# Minibinder variants against a bacterial AbiEii/AbiGii toxin family protein

The target is a bacterial nucleotidyl transferase of the AbiEii/AbiGii toxin family.

Target sequence: MQEEVLAAFFRRERRFFVTGGAALAGFHLHHRRTADLDLFTTSADLDHADEALRAVAQELGGTIENKETAPTFRRRLVKRGKDRVMVDLVVDHTFQVDPEKQVFGDIRVDPPEEILANKLCALLSRSEIRDLVDVFALERAGYSVEDALPRAKRKDGAVTPGSLAWILSEIEIGDDASVPGDIPVPELRAFLQDLISRLGRLAYPTRSDDA

Starting binder sequence: SEEEKFEEKMKEAKEELLELMKESEDPEEVAEEFHKRIEEMFGMDLEKLKSLALTNLKLLKEEAGGDWERAIEILPKGFFMDDLKGYVLYVAKQ

Predicted complex (target, then binder):
Amino acid sequence: MQEEVLAAFFRRERRFFVTGGAALAGFHLHHRRTADLDLFTTSADLDHADEALRAVAQELGGTIENKETAPTFRRRLVKRGKDRVMVDLVVDHTFQVDPEKQVFGDIRVDPPEEILANKLCALLSRSEIRDLVDVFALERAGYSVEDALPRAKRKDGAVTPGSLAWILSEIEIGDDASVPGDIPVPELRAFLQDLISRLGRLAYPTRSDDA
Amino acid sequence: SEEEKFEEKMKEAKEELLELMKESEDPEEVAEEFHKRIEEMFGMDLEKLKSLALTNLKLLKEEAGGDWERAIEILPKGFFMDDLKGYVLYVAKQ
């Protein structure tokens, strides 16, 4: 049902793009499952998108339920029989390093480089294991945390190698942790420690400025 | 102005940290004493300051190859003072 909702939505509203875990799992990496759609825009017009989503529910022969409504955020549950899709409509005021999105059919999707920068910002603010898993998967796919740091800093000035190393050092991954994407706990721990070490080298570079 | 006073305190905080590092090579002791001095300097409860300082001092010591005199040399070139400033401003807005 997620694919049907996306296709119908983007026929009606083109100022949005799919981002976050939904974009990584559904379009880029396929490394884990996700239950939600994250639809972001840099414009302020959620009313048109909300109306479009209601029309999508009607077109699919389903219903729509309002879970949350706020000036820059709306959460809607689209239902059809047993099928359910939670859809977040979000106005994203943050700087877009790559404002031109990738297109899959008519569906606009955030590129992996932008998502990686966003994940570094998210780690600083909420330090969730799911975000660490997504960063791990992005690096395995060839996207560099080191290259993403300047992009992340342009989005959130608090992001530095030192601040990320600090927040990551507070993460504890227990032997019984529920890790999305079937990653062995020891492997995720090894990645976490490696990432902290690499950030430390960037936080305190040993170079002369005597030039 | 209040902005100028804040920047002067940040400069003093940097000098305090470097002084503490000259008096002790133990990151835990430096972080503990720095935490106390900065809370007094700003008149603020900075609950996470010790962990921020300790993490950064350990990383700095590792980058310096365990050479504490080199760690003192590197500190002004790193991000720690920017991170401290950001944390203080964050707490002030709460």
């Amino acid at each position: 049902m997620q694919e049907e909702v996306l296709a119908a939505f983007f026929r009606r509203e083109r100022r949005f793009f799919v981002t976050g875990g939904a974009a990584l799992a559904g379009f880029h990496l396929h490394h884990r499952r996700t239950a939600d759609l994250d639809l972001f825009t840099t414009s302020a017009d959620l009313d048109h998108a909300d109306e479009a989503l209601r029309a999508v529910a009607q077109e699919l022969g389903g219903t729509i339920e309002n879970k949350e409504t706020a000036p820059t955020f709306r959460r809607r549950l689209v239902k059809r029989g047993k099928d359910r899709v939670m859809v977040d409509l979000v106005v994203d005021h943050t700087f877009q390093v790559d404002p031109e999105k990738q297109v899959f059919g008519d569906i606009r999707v955030d590129p992996p480089e932008e998502i990686l920068a966003n994940k570094l910002c998210a780690l600083l603010s909420r330090s969730e294991i799911r975000d660490l898993v997504d960063v791990f998967a992005l690096e395995r796919a060839g996207y560099s945390v080191e290259d993403a740091l300047p992009r992340a800093k342009r989005k959130d000035g608090a992001v530095t190698p030192g601040s990320l190393a600090w927040i990551l050092s507070e993460i504890e991954i227990g032997d019984d942790a529920s890790v999305p994407g079937d990653i062995p706990v020891p492997e995720l721990r090894a990645f976490l420690q490696d990432l902290i070490s690499r950030l430390g080298r960037l936080a305190y570079p040993t170079r002369s400025d005597d030039a | 102005s209040e902005e100028e006073k804040f920047e002067e305190k940040m400069k003093e905080a940097k000098e305090e940290l470097l002084e503490l590092m000259k008096e002790s090579e133990d990151p835990e002791e430096v972080a503990e004493e720095f935490h106390k001095r900065i809370e007094e300097m700003f008149g603020m409860d900075l609950e996470k300051l010790k962990s921020l300082a300790l993490t950064n001092l350990k990383l700095l010591k590792e980058e310096a190859g365990g050479d504490w005199e080199r760690a003192i040399e590197i500190l002004p070139k790193g991000f720690f003072m920017d991170d401290l400033k950001g944390y203080v401003l964050y707490v002030a807005k709460q």

All structures and binding outcomes here are predictions from computer models of the interface, not measurements.

## Around the target's Ala203 and Tyr204

Trial 1 puts glutamate in place of Leu60 and glutamine in place of Glu63, which is predicted to render the binder less potent than the starting design. Both positions lie on the binder's third helix. Leu60 rests against the target's Tyr204, and Glu63 lies along the target's Arg201, Tyr204 and Thr206. The variant cannot be placed reliably on the target. A charge may be a poor substitute for leucine beside an aromatic ring, but the two replacements are not tested apart.

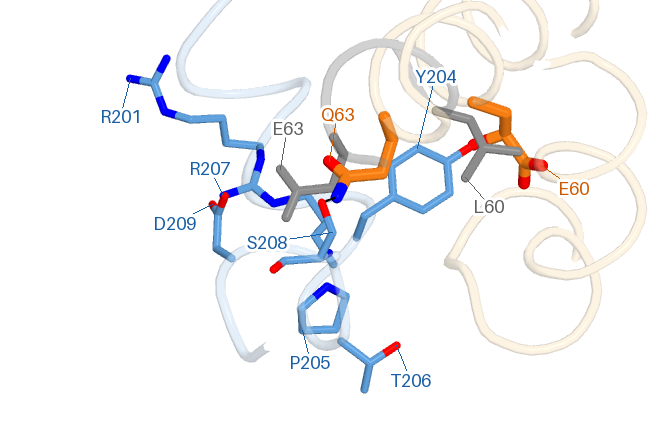
Glutamate in place of Leu60 and glutamine in place of Glu63, with old side chains gray, new ones orange, and target residues, including Arg201, Tyr204 and Thr206, blue. Dashes in these pictures mark polar contacts in a single prediction; the text follows the consensus of the predictions, so the two can differ.

In trial 2, swapped into the running best, leucine in place of Gly78 impairs predicted binding. This binder loop residue only grazes the target's Ala203 and Tyr204, and with leucine there the model finds no dependable binding arrangement. The loop may need glycine's backbone freedom, or may lack room for a side chain. The starting design remains the running best.

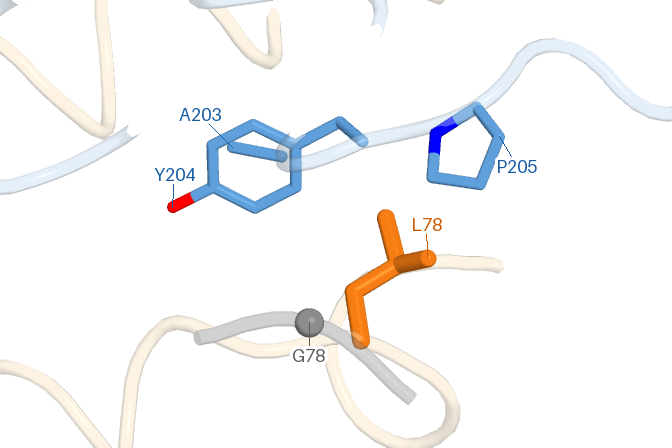
Leucine in place of Gly78, near the target's Ala203, Tyr204 and Pro205.

Trial 3 combines aspartate in place of Phe79 with arginine in place of Tyr90, and what the pair does is boost predicted binding. Both sit on the binder's fifth helix. Phe79 lies against the target's Thr160, Pro161 and Ala203. Aspartate keeps the backbone-to-backbone hydrogen bond with Ala203, sits against Gly162 and Ala203, and adds a hydrogen bond to the backbone of Gly162. Exposed target backbone plausibly suits a small hydrogen-bond acceptor better than a phenyl ring.

At the other position, Tyr90 has no lasting contact, while arginine brushes the target's Ala158 and Trp166. This trial cannot divide the credit, and both replacements enter the running best.

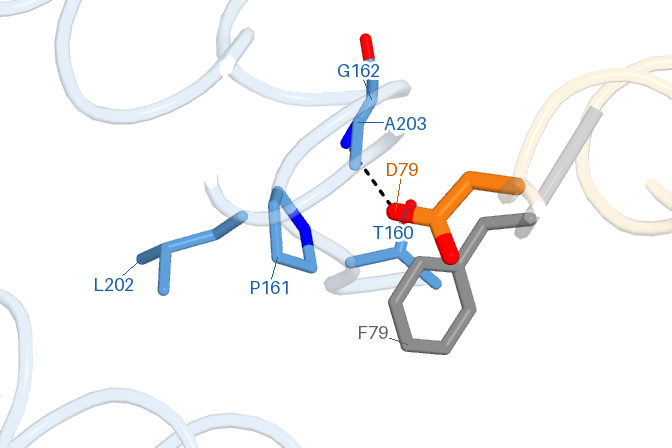
Aspartate in place of Phe79, with the target's Thr160, Pro161, Gly162 and Ala203.

## The helical face over the target's Trp166 and Gly200

In trial 4, glutamine in place of Ser51 and lysine in place of Leu52 render the binder far less potent in the prediction. On the third helix of the running best, Ser51 hydrogen-bonds to the target's Trp166 and Glu170, and Leu52 presses against that same tryptophan. The variant has no well-defined bound structure. Lengthening the serine could spoil its hydrogen-bond geometry, and lysine brings a charge to a nonpolar contact, so either could be responsible.

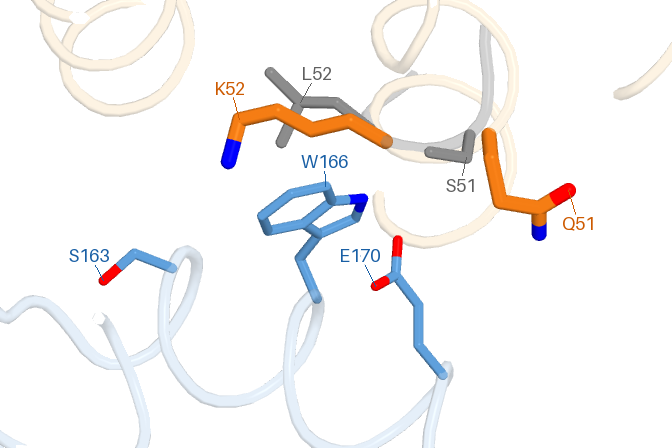
Glutamine in place of Ser51 and lysine in place of Leu52, beside the target's Ser163, Trp166 and Glu170.

Swapped into the running best in trial 5, arginine in place of Leu59 severely impairs computed binding. Leu59, farther along the third helix, fits against the target's Gly200 and Tyr204. Because glycine has no side chain, a nonpolar group can settle close to the target's helix there. Arginine is probably too long and too costly to strip of water, although the modeled complex is too uncertain to show its contacts.

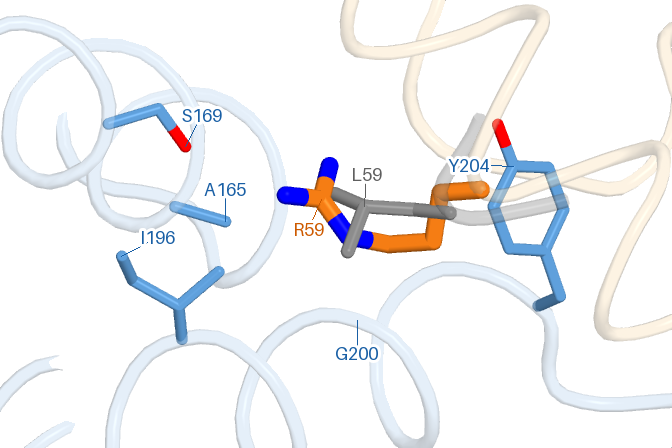
Arginine in place of Leu59, among the target's Ala165, Ile196, Gly200 and Tyr204.

Trial 6 introduces tyrosine in place of Glu63 and histidine in place of Asp83, and what they do, basically, is reduce predicted binding by a wide margin. In the running best, Glu63 lies over the target's Gly200, Arg201 and Tyr204. Asp83, on the fifth helix, hydrogen-bonds to the target's Thr160 and to the backbone of its Ser163. Each replacement trades a negative charge for a bulkier ring, and no convincing complex results. Crowding or lost polar interactions at either site could explain the drop.

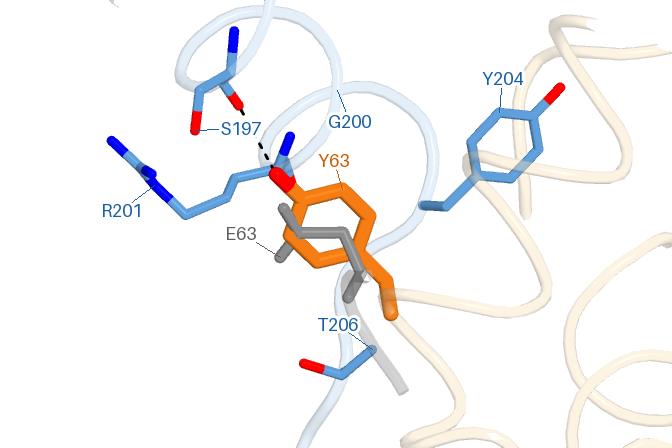
Tyrosine in place of Glu63, with the target's Gly200, Arg201, Tyr204 and Thr206.

In trial 7, arginine in place of Ser51 is expected to render the binder much less potent. Arginine might seem a natural partner for the target's Glu170, but the model offers no trustworthy arrangement to replace serine's hydrogen bonds with Glu170 and Trp166. The likely reading is that the helix passes too close to the target for so long a side chain.

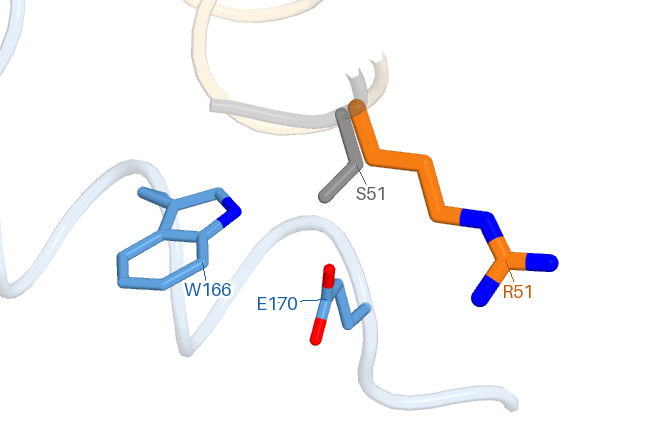
Arginine in place of Ser51, laid onto the earlier design's pose beside the target's Trp166 and Glu170.

Introduced into the running best in trial 8, lysine in place of Arg90 does not appreciably alter predicted binding. Arginine only skims the target's Ala158 and Trp166, and lysine makes no persistent contact. Elsewhere, the binder's Ile74 picks up a contact with the target's Thr206. This peripheral position appears to accept either positive side chain, and the running best keeps arginine.

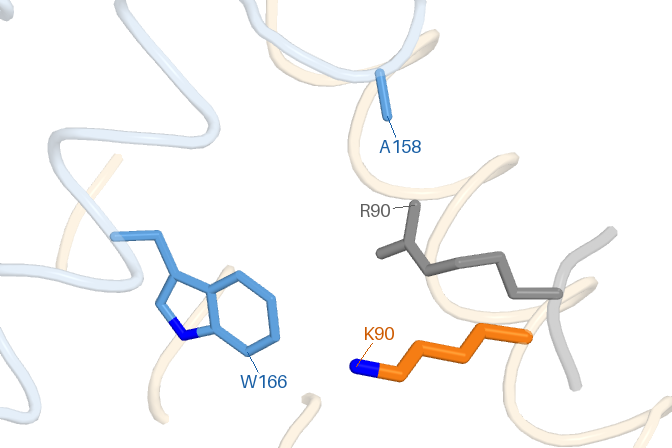
Lysine in place of Arg90, near the target's Ala158 and Trp166.

What glutamine in place of Leu59 does, in trial 9, is sharply reduce modeled binding. Leucine's fit against the target's Gly200 and Tyr204 gives way to a complex that cannot be modeled with confidence. Glutamine is uncharged and much nearer to leucine in size than arginine is, so the two results together suggest that this spot needs a nonpolar side chain.

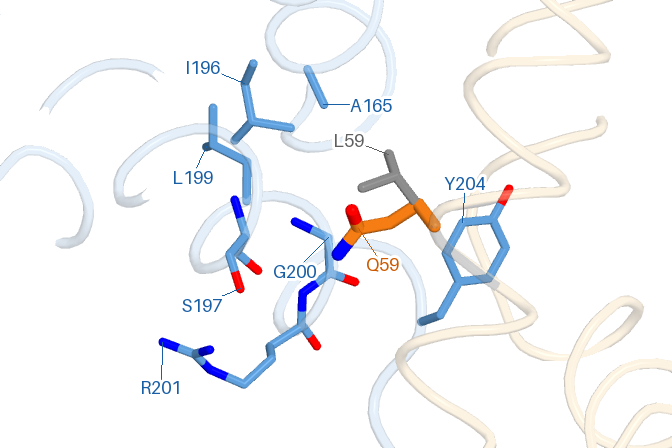
Glutamine in place of Leu59, laid onto the earlier design's pose among the target's Ala165, Ile196, Gly200 and Tyr204.

## Between the target's Gly162 and Tyr204, and the flanking contacts

In trial 10, methionine in place of Asp79 is predicted to render the binder less potent. Methionine retains the backbone hydrogen bond to the target's Ala203, which needs no particular side chain. It loses aspartate's hydrogen bond to the target's Gly162 and its close fit against Gly162 and Ala203. This supports the idea from trial 3 that a short polar group suits the position better than a larger nonpolar one. Aspartate stays.

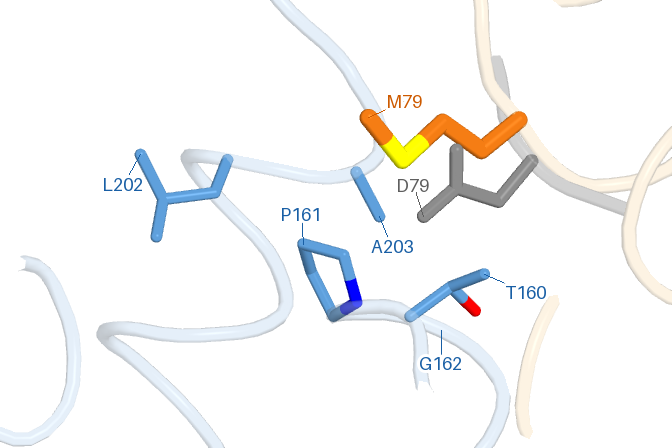
Methionine in place of Asp79, with the target's Thr160, Pro161, Gly162 and Ala203.

Swapped into the running best in trial 11, isoleucine in place of Leu84 boosts computed binding. Neither side chain at this fifth-helix position makes sustained contact with the target, so direct contacts do not explain the gain. The target's Gly162 does change partners: the binder's Asn56 now touches it and hydrogen-bonds to its backbone, while Asp79 gives up both interactions. Isoleucine branches closer to the backbone and may subtly shift how the binder's helices sit together. Ile84 joins the running best.

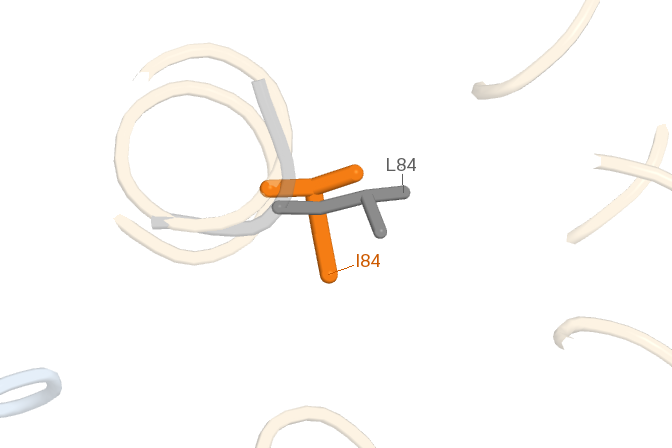
Isoleucine in place of Leu84, with no target residue near enough to be drawn.

Trial 12 pairs methionine in place of Thr55 with valine in place of Leu60, and their effect is to reduce predicted binding greatly. These third-helix residues meet different aromatic rings on the target, Thr55 touching Trp166 and Leu60 touching Tyr204. The variant settles into no reliable orientation. Methionine may overfill one contact and valine may fall short of the other, but their separate effects are unknown.

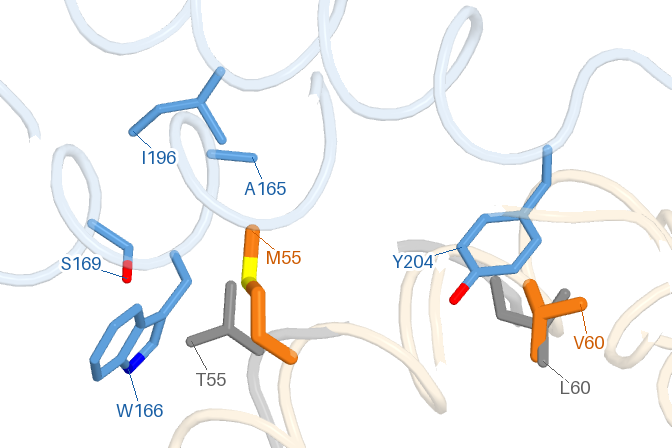
Methionine in place of Thr55 and valine in place of Leu60, near the target's Ala165, Trp166, Ser169 and Tyr204.

In trial 13, aspartate in place of Asn56 renders the binder far less potent, according to the model. From the third helix, Asn56 bridges two stretches of the target, hydrogen-bonding to Tyr204 and to the backbone of Gly162. Aspartate holds on to Tyr204 but loses Gly162. The binder's Asp79 regains its bond to Gly162, and the backbone of its Phe80 gains one to Tyr204, yet these do not compensate.

Asparagine and aspartate have nearly the same shape, which points to chemistry as the cause. Aspartate lacks the amide's hydrogen-bond donor and probably brings a charge into a sheltered spot.

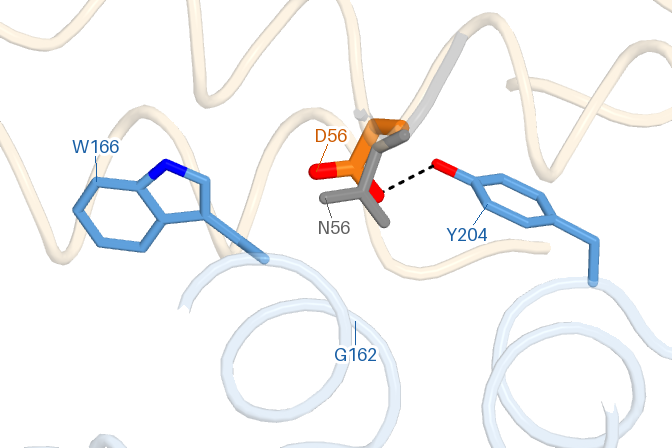
Aspartate in place of Asn56, with the target's Gly162, Trp166 and Tyr204.

Placed in the running best in trial 14, valine in place of Ser51 strongly impairs predicted binding. Valine has no hydroxyl to offer the target's Trp166 and Glu170, and the variant's position on the target is unresolved. Since a compact nonpolar residue also fares badly, as arginine does, serine's value probably lies in being both small and able to hydrogen-bond.

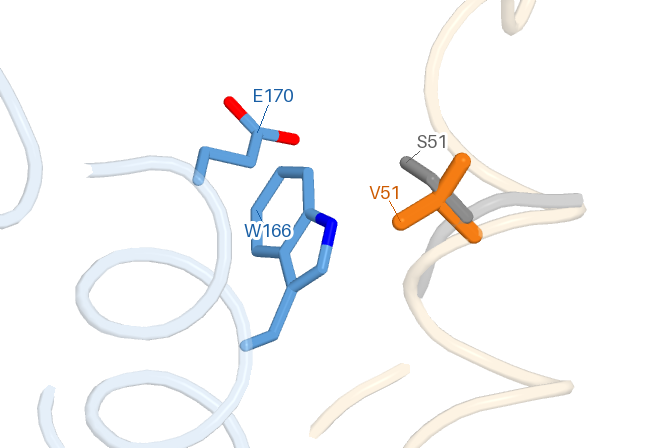
Valine in place of Ser51, beside the target's Trp166 and Glu170.

What threonine in place of Asp83 does, in trial 15, is boost expected binding. In the running best at this point, Asp83's only steady contact is a hydrogen bond to the target's Thr160. Threonine preserves that bond and also nestles against the target's Gly162 and Ser163. A compact, neutral side chain with a hydroxyl and a methyl group seems to fit this surface better than a carboxylate. Thr83 is carried forward.

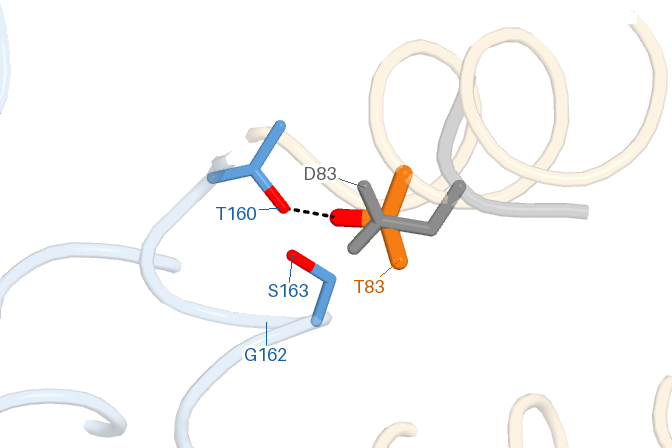
Threonine in place of Asp83, with the target's Thr160, Gly162 and Ser163.

In trial 16, tyrosine in place of Leu60 is computed to render the binder less potent. Like leucine, tyrosine touches the target's Tyr204, and it also reaches the target's Ala203 and hydrogen-bonds to its backbone. However, the binder's Asn56 loses its hydrogen bond and packing with Tyr204, and Leu59 loses contact with that ring too. The larger side chain appears to gain its own contacts at the expense of more valuable ones nearby, so leucine is kept.

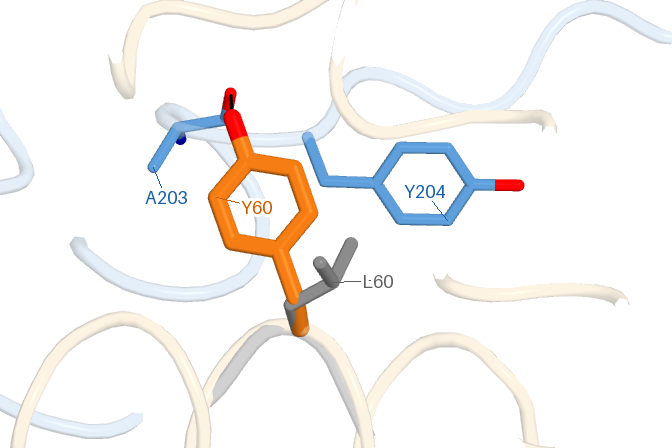
Tyrosine in place of Leu60, beside the target's Ala203 and Tyr204.

## The interface as a whole

The best design overall is that of trial 15, which is predicted to bind far better than the start. It carries aspartate in place of Phe79, threonine in place of Asp83, isoleucine in place of Leu84 and arginine in place of Tyr90.

Final binder sequence: SEEEKFEEKMKEAKEELLELMKESEDPEEVAEEFHKRIEEMFGMDLEKLKSLALTNLKLLKEEAGGDWERAIEILPKGDFMDTIKGYVLRVAKQ

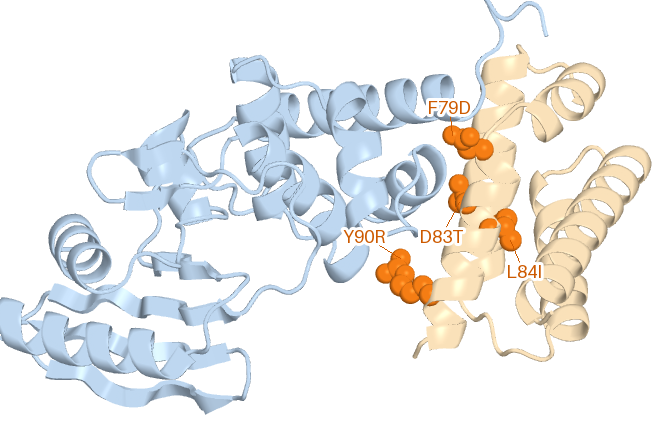
The whole final complex, with the target pale blue, the binder pale orange and the side chains that differ from the start as orange spheres.

The predictions favor a binder that covers two aromatic residues of the target, Trp166 and Tyr204. Against Trp166, the binder's Lys48, Leu52 and Thr55 supply packing, and Ser51 supplies a small hydrogen-bonding group. Around Tyr204, the preference is for a neutral amide at binder position 56, which also reaches the target's Gly162, and for leucine-sized nonpolar side chains at 59 and 60. The binder's Glu63, Ile74 and Phe80 complete this cluster, and its Arg70 bonds to the backbone of the target's Thr206, though none of these four is tested alone.

Near the target's Thr160 to Ser163, short polar side chains are favored, with aspartate at binder position 79 and threonine at 83. Glycine is preferred to leucine at 78, and isoleucine at 84 seems to help indirectly. The binder's Arg90 touches the target's Leu124 in the final model, but lysine serves about as well in the earlier design where it is tried.

The predictions argue most strongly against long or nonpolar side chains at binder position 51, a negative charge at 56 and polar side chains at 59. They also disfavor methionine at 79 and a bulky ring at 60, where an added hydrogen bond does not make up for disturbed packing around the target's Tyr204.